A phenylalanine, its nonpolar ring set on a strand amid arginines and acidic residues, stands out in the site considered here on the DUF6314 family protein from Rhodobacterales. The binder is a nanobody. Every structure and binding effect described is computed, and none is an experimental measurement.

The target sequence is: MSAFQGRWLFRRQVCDSNGVVTARAEGTLSFTPDRDGLEAMEISDLRLPGQAPIRGERRTLWRQDGAGIAVFFGDGRPFHRFDPSAEQPGARHDCAPDLYRVIYDFSAWPIWSSCWRVTGPRKDYVMRSRHARDSAALASDGESGQDKKNRQETWEWPEQ

The starting nanobody is: QVQLQESGGGLVQAGGSLRLSCAASGSTIIPDKMGWYRQAPGKLRELVAAIFRDELILYADSVKGRFTISRDNAKNTVYLQMNSLKAEDTAVYYCNAKIVKNDKLYDYWGQGTQVTVSS

Here is the predicted structure of the unmutated complex.
């Protein structure tokens, strides 16, 4: 769990059931110590076609739970639980009438991704997010252009 | 049966603060979304802030850092704390809630509350 601690840059796409991108987002995800776990604070710049930019925020609480990680909403309600060491880390969250399912990919750590599939009577979409460390947020005056280039390459990886 | 009642609007000087409240009555269901829109004279209605059932919070870029939305799930009430108010914040503010009942999505609106910011 401590491997998540720090600040991450992310890019996100939301696609409907026809594969059409309905929203894009980019921003930061910051994990800071909180009690015996982490607080995850997401801040995003959300872009919808034909609309002005929107600022998004979401707080979750991450707790060690045996070999797994239990995730809670900021108000303490349970969200999901996953095992980061599993071959395909994933979870489901039943929020009737909707079903939320996630698959994580940590195989290219410290680059990692999530893919949420949300289905319900009026929802059918996929949300994909890709994360890389924000070494520039921890940059000293002496940090090389290599760190800057690595962050840029991570941000610019093809996502379709 | 579901009714949204706004309160907290009024006249305030630039730089001042107001707190809007919106209570949803007639349902015990936690809304998928509650939030605030505003409409100034001669302009289209625009999103101000929203809070979702999964604790996602959205803000219009024009109010980020000045406005804060919060929710009391036990009361089905949403609050909008508006700080550092500017003349361009003058508008009618509408509460909105999206509620799923019997597998149908219902979109409810309040009557609106006037916010006027004088310089």
């Amino acid at each position: 769990m401590s491997a998540f601690q720090g600040r991450w840059l992310f890019r996100r796409q939301v696609c409907d059931s026809n594969g059409v991108v309905t929203a894009r987002a980019e921003g930061t995800l910051s994990f800071t110590p909180d009690r015996d776990g982490l607080e995850a604070m997401e801040i995003s710049d959300l872009r919808l076609p034909g609309q002005a930019p929107i600022r998004g925020e979401r707080r979750t609480l991450w707790r060690q739970d045996g070999a797994g990680i239990a995730v809670f909403f900021g108000d303490g309600r349970p969200f999901h639980r996953f095992d980061p060491s599993a071959e395909q880390p994933g979870a489901r969250h039943d929020c009737a009438p909707d079903l939320y399912r996630v698959i994580y990919d940590f195989s290219a750590w410290p680059i990692w991704s999530s893919c949420w599939r949300v289905t319900g009577p009026r929802k059918d979409y996929v949300m994909r997010s890709r994360h890389a460390r924000d070494s520039a947020a921890l940059a000293s005056d002496g940090e090389s252009g290599q760190d800057k280039k690595n962050r840029q390459e991570t941000w610019e990886w093809p996502e379709q | 049966q579901v009714q949204l009642q706004e309160s907290g609007g009024g006249l305030v000087q630039a730089g001042g603060s107001l707190r809007l409240s919106c209570a949803a009555s007639g349902s015990t269901i936690i809304p998928d979304k509650m939030g605030w829109y505003r409409q100034a004279p001669g302009k289209l209605r625009e999103l101000v802030a929203a809070i979702f059932r999964d604790e996602l919070i959205l803000y219009a870029d024009s109010v980020k850092g000045r406005f804060t939305i919060s929710r009391d799930n036990a009361k089905n009430t949403v609050y909008l704390q508006m700080n550092s108010l500017k003349a361009e914040d003058t508008a009618v503010y509408y509460c909105n809630a999206k509620i799923v009942k019997n597998d149908k999505l219902y979109d409810y609106w309040g009557q609106g509350t006037q916010v006027t910011v004088s310089s």

Numbering runs sequentially along each chain, without an antibody numbering scheme. At the start, the nanobody's CDR2 lies along the target strand containing Arg55 and Glu57 and reaches that phenylalanine, Phe73, while CDR3 meets the target's Pro97 and Arg122. Substitutions are always in the nanobody, and each variant is compared with its parent, the best design up to that point.

The first variant combines Asp54Asn, Leu56Ile and Tyr59His in CDR2. In the parent, Asp54 forms a salt bridge with target Arg58 and touches Phe73, Leu56 rests against the same arginine, and Tyr59 pairs its backbone with target Arg55 while its ring covers Glu57. The variant is a poorer predicted binder and is dropped. Asn54 cannot make the salt bridge, and His59 keeps the backbone bond but leaves target Glu57. Either loss could be responsible.

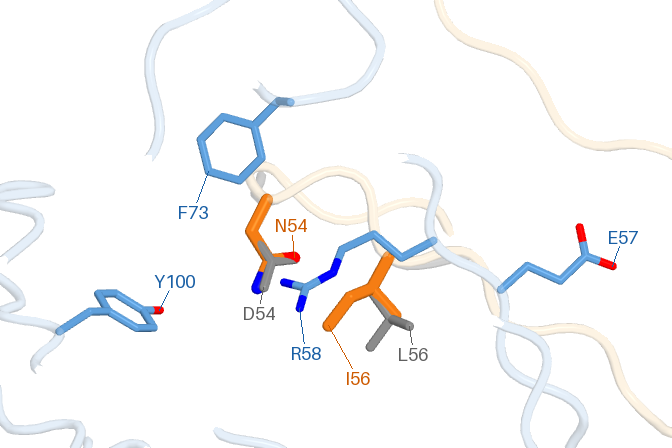
Asp54Asn and Leu56Ile near target Glu57, Arg58 and Phe73, with old side chains gray, new ones orange and target residues blue. Each close-up shows one of several predicted models, with close polar atoms joined by dashes; the text counts only contacts that most of the models share.

Asp54Phe alone replaces the acid that pairs with target Arg58 with an aromatic ring. The modelled interface deteriorates, and the parent stays. Phe54 touches target Phe73, as the aspartate does, but the salt bridge goes and binder Leu56 loses its contact with the arginine. In this setting the ring apparently gains too little to compensate.

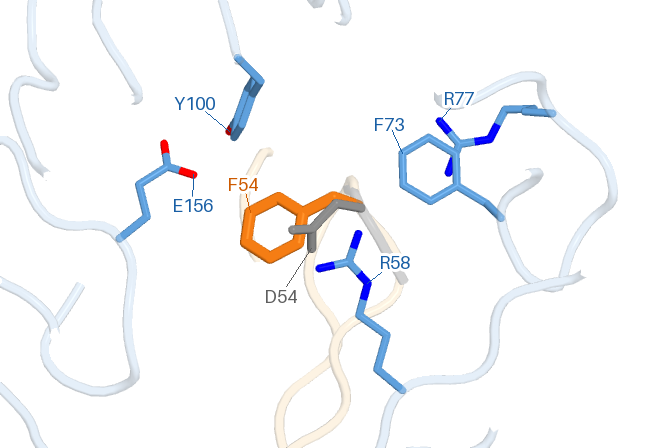
Asp54Phe among target Arg58, Phe73, Arg77 and Tyr100.

Asp32Phe, Ile57Thr and Leu58Gln alter a CDR1 residue that grazes target Lys123, a CDR2 residue whose backbone bonds to target Glu57, and its neighbour, which lies against target Ile54. This variant is expected to be a much weaker binder and is discarded. The model cannot place it reliably. A polar amide may be a poor partner for the target's isoleucine, though the substitutions cannot be separated.

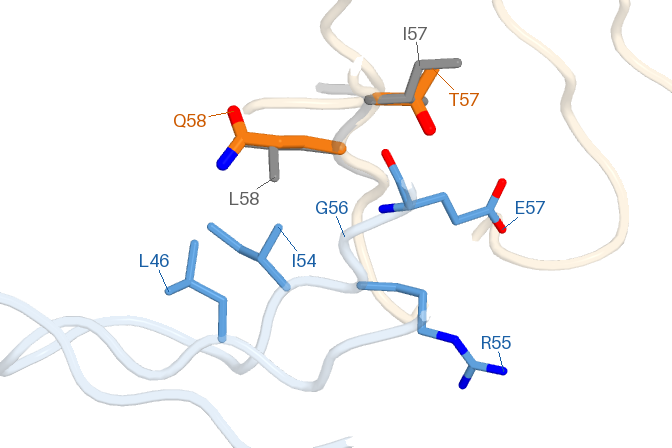
Leu58Gln and Ile57Thr, laid onto the parent's pose, beside target Ile54, Arg55 and Glu57.

Asp32Thr changes the same peripheral CDR1 residue, together with Glu55Asp and Leu105Glu. Binder Glu55 forms a salt bridge with target Arg77 but presses against the like-charged Asp75, and Leu105 in CDR3 leans on target Arg122. The result is a better predicted binder and becomes the parent. The shorter Asp55 keeps the salt bridge and adds hydrogen bonds to the backbone of target Gly74 and Asp75, a plausible source of the gain. Glu105 still lies against the target's arginine, and Thr32 makes no lasting contact.

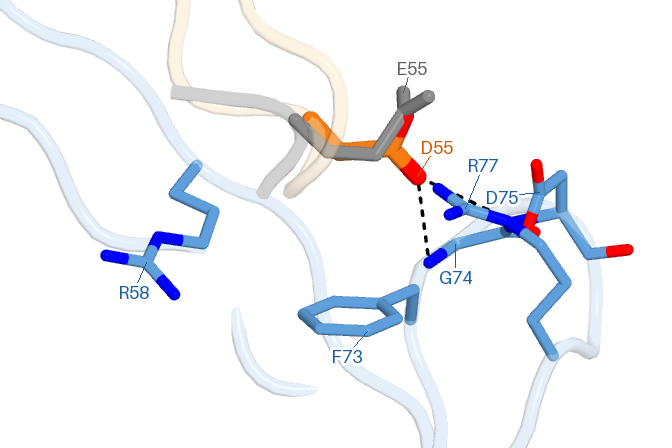
Glu55Asp beside target Gly74, Asp75 and Arg77.

Asp55Gln removes the charge facing that target loop, while Ile57Tyr and Tyr59Ile change the residues paired with target Glu57 and Arg55. The variant is predicted to bind far more weakly and is set aside. The strand's backbone bonds survive, but the pose shifts. Gln55 merely touches target Asp75, without the hydrogen bonds or salt bridge, and Ile59 no longer covers target Glu57. Both losses probably outweigh any relief from repulsion between the acids.

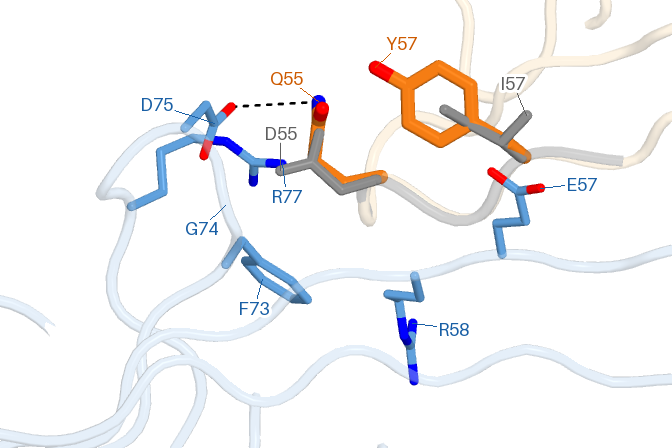
Asp55Gln and Ile57Tyr with target Glu57, Gly74, Asp75 and Arg77.

The next variant carries Arg53Tyr, Ile57Asn and Lys104Tyr. Binder Arg53 and Ile57 use their backbones to bond to target Arg77 and Glu57, respectively, and Lys104 only brushes target Arg122. The modelled interface deteriorates sharply, so none is kept. Yet both bonds persist, and Tyr53 adds packing against target Phe73, Arg77 and Cys95. The contacts do not explain the decline.

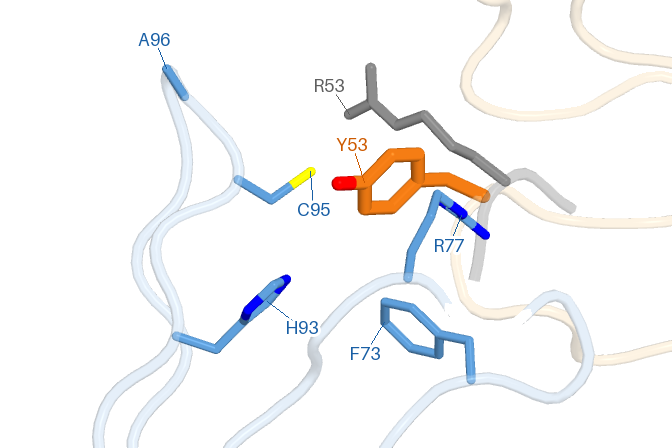
Arg53Tyr near target Phe73, Arg77 and Cys95.

Ile57Lys, at the residue paired with target Glu57, comes with Lys98Glu and Glu105Leu in CDR3. Lys98 has no regular partner, and Glu105 lies on target Arg122. The combination is expected to hurt, and the parent is retained. Lys57 preserves the backbone bond and Leu105 the packing, but binder Asp55 loses its links to target Gly74 and Arg77. That indirect loss may matter, as may removing an acid from beside the target's Arg122.

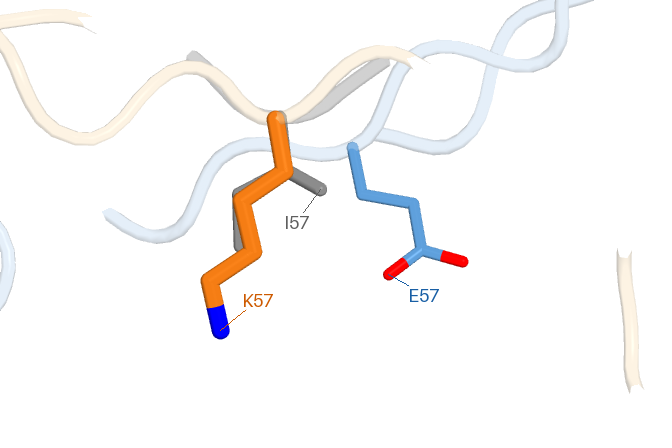
Ile57Lys opposite target Glu57.

Ile57Val, Leu58Ala and Glu105Ala shrink the residues that meet target Glu57, Ile54 and Arg122, respectively. The variant is a far poorer predicted binder and is not pursued. No dependable pose emerges. As with the earlier glutamine, losing the leucine's nonpolar contact is a possible cause, but binder position 57 changes in both cases too.

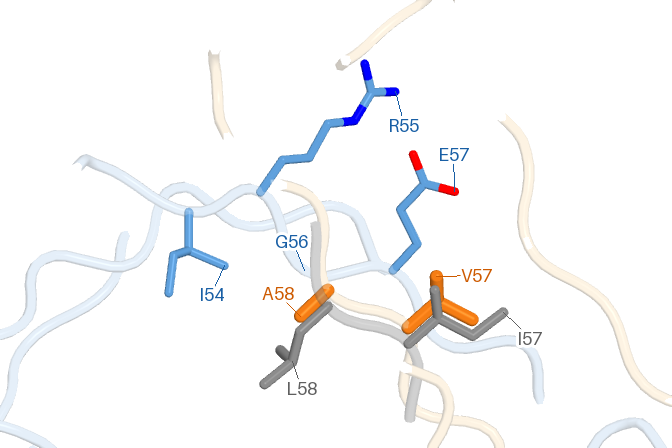
Ile57Val and Leu58Ala along target Ile54, Arg55, Gly56 and Glu57.

Leu56Tyr enlarges a CDR2 side chain that, in this parent, only skims target Glu57 and Arg58. Predicted binding is essentially unchanged, and the leucine stays. The tyrosine spreads over target Gly56, Glu57 and Arg58, so there is room for a ring, but the extra contact seems to bring no net benefit.

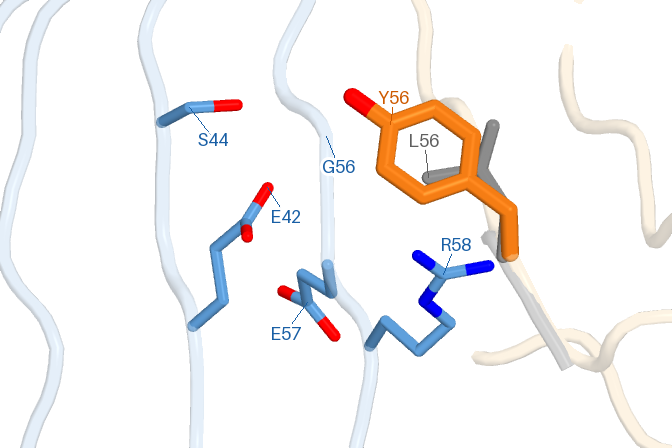
Leu56Tyr over target Gly56, Glu57 and Arg58.

Tyr59Asn puts a small amide in place of the ring lying on target Glu57, at the residue whose backbone pairs with target Arg55. The variant is predicted to bind much more weakly and is rejected. The backbone bond remains while the side-chain packing disappears. Because this is a single substitution, it points to the tyrosine side chain itself, which probably supports the paired strands by covering the glutamate's methylene groups.

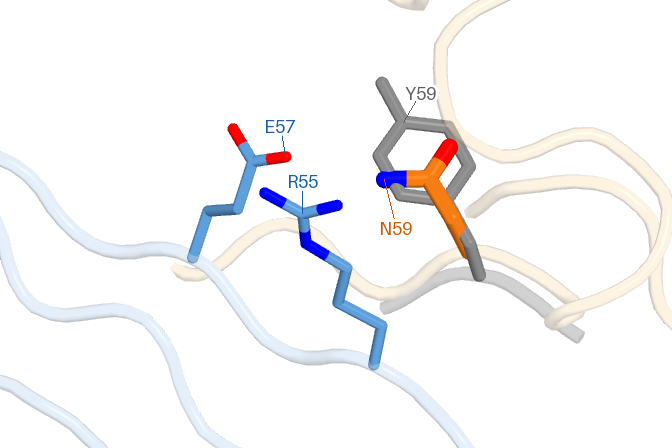
Tyr59Asn beside target Arg55 and Glu57.

Phe52Thr replaces a CDR2 ring that has no consistent contact with the target. The modelled interface improves, and this variant becomes the parent. Thr52 has no steady partner either. Binder Leu56 regains target Arg58, while binder Asp54 and Asp55 lose their salt bridges, so the contacts give no clear explanation. A smaller residue may let the loop settle differently.

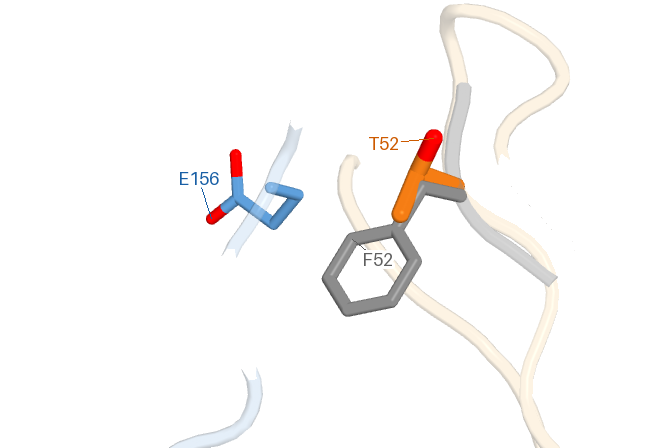
Phe52Thr with target Glu156.

Val100Phe enlarges the CDR3 residue that sits against target Pro97. The substitution is expected neither to help nor to hurt, and valine is retained. The ring meets the same proline and finds no new partner, suggesting that added bulk has little to do here.

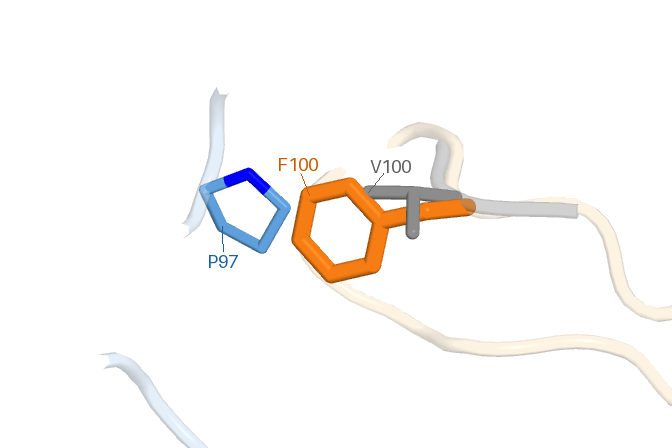
Val100Phe next to target Pro97.

Asp54Val, Asp55Lys and Tyr59Trp are tested together. Both binder aspartates now touch target Phe73, with Asp54 bonding through its backbone to target Arg58 and Asp55 to the backbone of target Gly74 and Asp75. Tyr59 still covers target Glu57. The variant is expected to be a far weaker binder and is abandoned. Its position on the target is uncertain. Lysine cannot accept hydrogen bonds as the aspartate does and could be repelled by target Arg77, although either companion substitution may contribute.

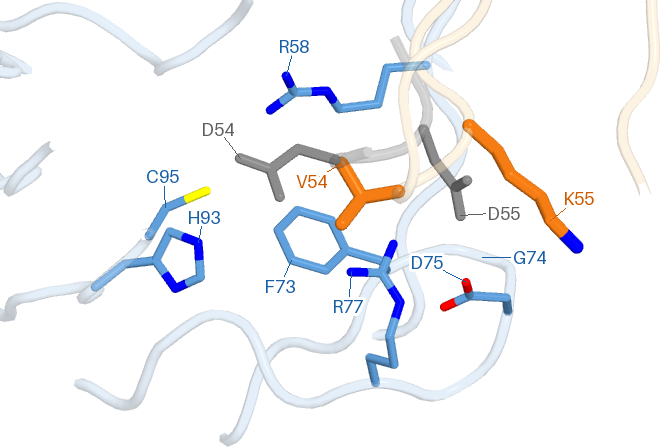
Asp55Lys and Asp54Val, laid onto the parent's pose, near target Arg58, Phe73, Gly74, Asp75 and Arg77.

Arg53Lys, Asp54Phe and Ile57Lys also fall within CDR2. Binder Arg53 bonds to target Arg77 and the backbone of Ala96, Asp54 meets target Arg58 and Phe73, and Ile57 pairs with target Glu57. The variant is predicted to bind more tightly and becomes the parent. Phe54 now nestles among target Phe73, Phe79, His93, Cys95, Tyr100 and Gln160, a largely aromatic pocket well suited to a ring. Lys53 touches target Cys95, and both lysines keep their backbone bonds.

The pocket is a likely source of the gain, yet Asp54Phe alone is unfavorable in the starting design. Here the aspartate has no salt bridge left to lose, and the changed neighbours at binder positions 52, 53 and 55 may help the ring enter. No variant isolates these effects.

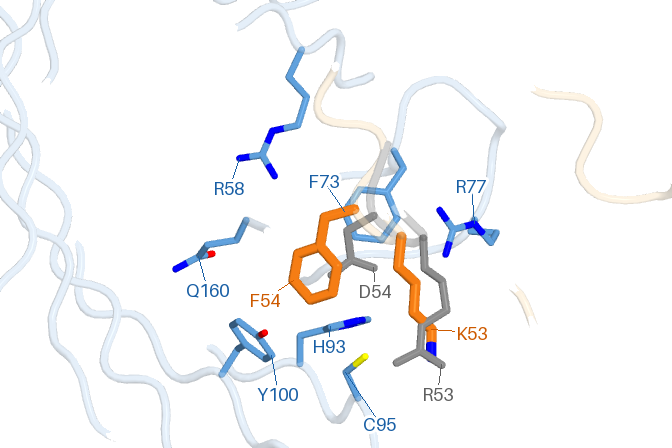
Asp54Phe and Arg53Lys among target Phe73, Arg77, His93, Cys95, Tyr100 and Gln160.

Leu56Ile, Val100Ile and Lys104Tyr follow. Binder Leu56 now contacts target Gly56, Arg58 and Trp157, whereas Val100 and Lys104 lie only lightly on target Pro97 and Arg122. The modelled interface deteriorates greatly, and the parent stands. The pose moves, neither isoleucine holds a contact, and binder Phe54 loses target Phe79. Tyr104 reaches target Glu42 and Arg58 instead, perhaps favoring an orientation that fits CDR2 less well.

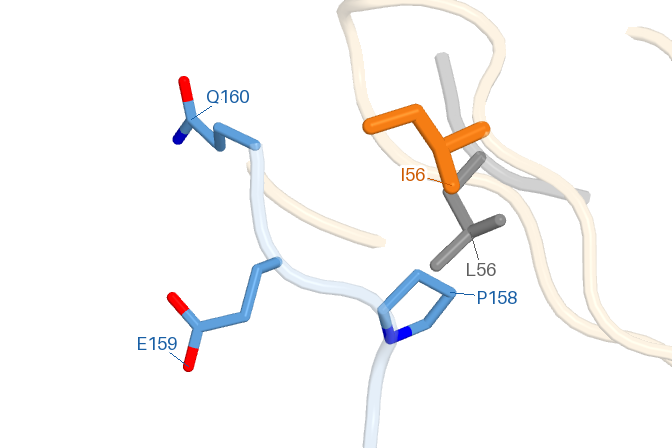
Leu56Ile, with the parent laid onto the new pose, near target Pro158, Glu159 and Gln160.

Phe54Tyr adds a hydroxyl to the ring in the pocket, while Val100Tyr and Glu105Asp change residues in marginal contact with target Pro97 and Arg122. The variant is a poorer predicted binder and is not adopted. Asp105 gains a salt bridge to the arginine and binder Tyr100 packs against the proline, but Tyr54 loses target Phe79, His93 and Gln160. The hydroxyl may keep the ring from seating fully, at a cost the CDR3 gains do not repay.

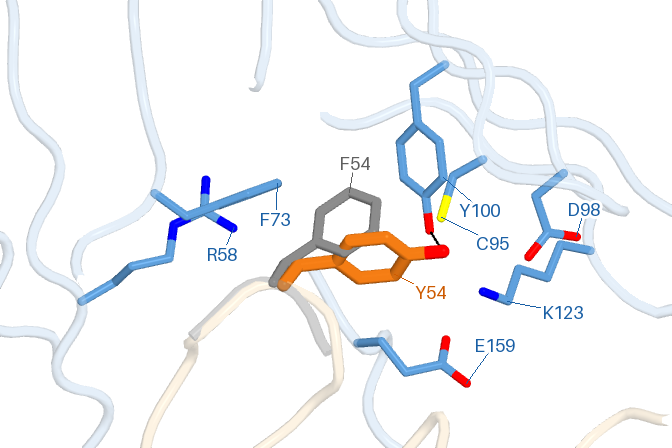
Phe54Tyr near target Arg58, Phe73, Cys95, Tyr100 and Glu159.

Thr52Arg, Leu56Asn and Tyr59Phe change a threonine now hydrogen-bonded to the backbone of target Glu159, the leucine against target Gly56, Arg58 and Trp157, and the tyrosine over target Arg55 and Glu57. Together they are expected to hurt badly, and the parent is kept. Arg52 bonds to target Gln160 instead, Asn56 makes only glancing contact, and Phe59 retains target Glu57 but no longer packs on Arg55. Binder Phe54 again loses target Phe79, so a disturbed pocket fit may add to the lost packing.

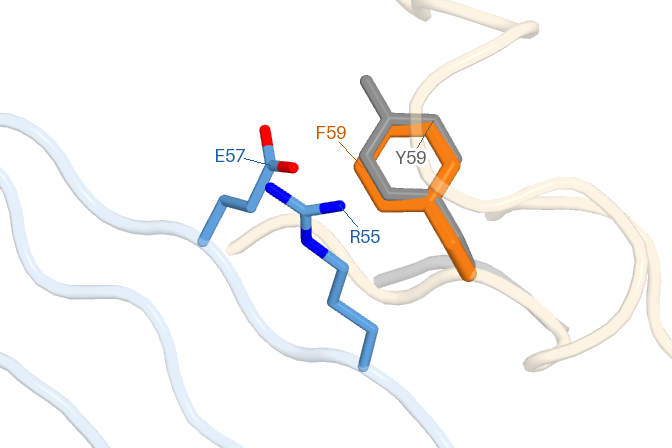
Tyr59Phe beside target Arg55 and Glu57.

The best design overall carries Asp32Thr, Phe52Thr, Arg53Lys, Asp54Phe, Glu55Asp, Ile57Lys and Leu105Glu. It is a far better predicted binder than the starting nanobody, and its interface is modelled with confidence.

Its sequence is: QVQLQESGGGLVQAGGSLRLSCAASGSTIIPTKMGWYRQAPGKLRELVAAITKFDLKLYADSVKGRFTISRDNAKNTVYLQMNSLKAEDTAVYYCNAKIVKNDKEYDYWGQGTQVTVSS

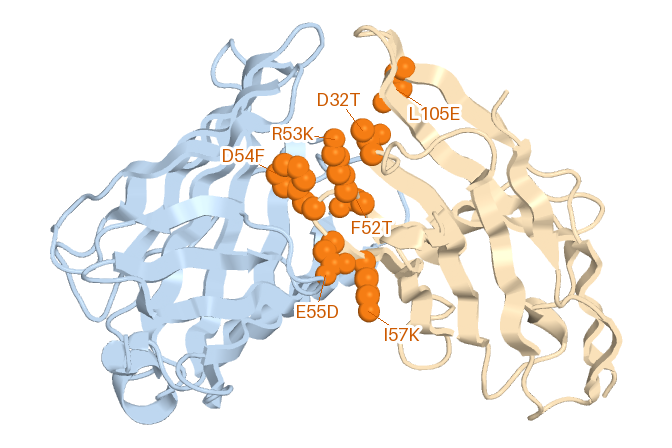
The final complex, with the target pale blue, the nanobody pale orange and side chains that differ from the start as orange spheres.

The predictions favor a binder whose CDR2 carries the interface, pairing the backbone of positions 57 and 59 with target Glu57 and Arg55. Position 57 accommodates isoleucine or lysine. Tyrosine at 59 has the clearest support, and leucine at 58, against target Ile54 and Trp157, appears worth preserving. Leucine also serves at 56, where tyrosine is tolerated in an earlier parent.

At the turn of the loop, the predictions favor phenylalanine at binder position 54 for the pocket around target Phe73, provided it has suitable neighbours. In the best design these are a small threonine at 52, lysine at 53 and a short aspartate at 55 that bonds to the backbone of target Gly74. CDR3 adds contacts with target Pro97 and Arg122, but extra bulk at binder position 100 brings no predicted gain.

The changes to avoid are a small polar residue at binder position 59 and, on the less direct evidence of combined substitutions, a polar or shortened residue at 58, loss of the acid at 55, a hydroxyl on the ring at 54, and tyrosine at 104.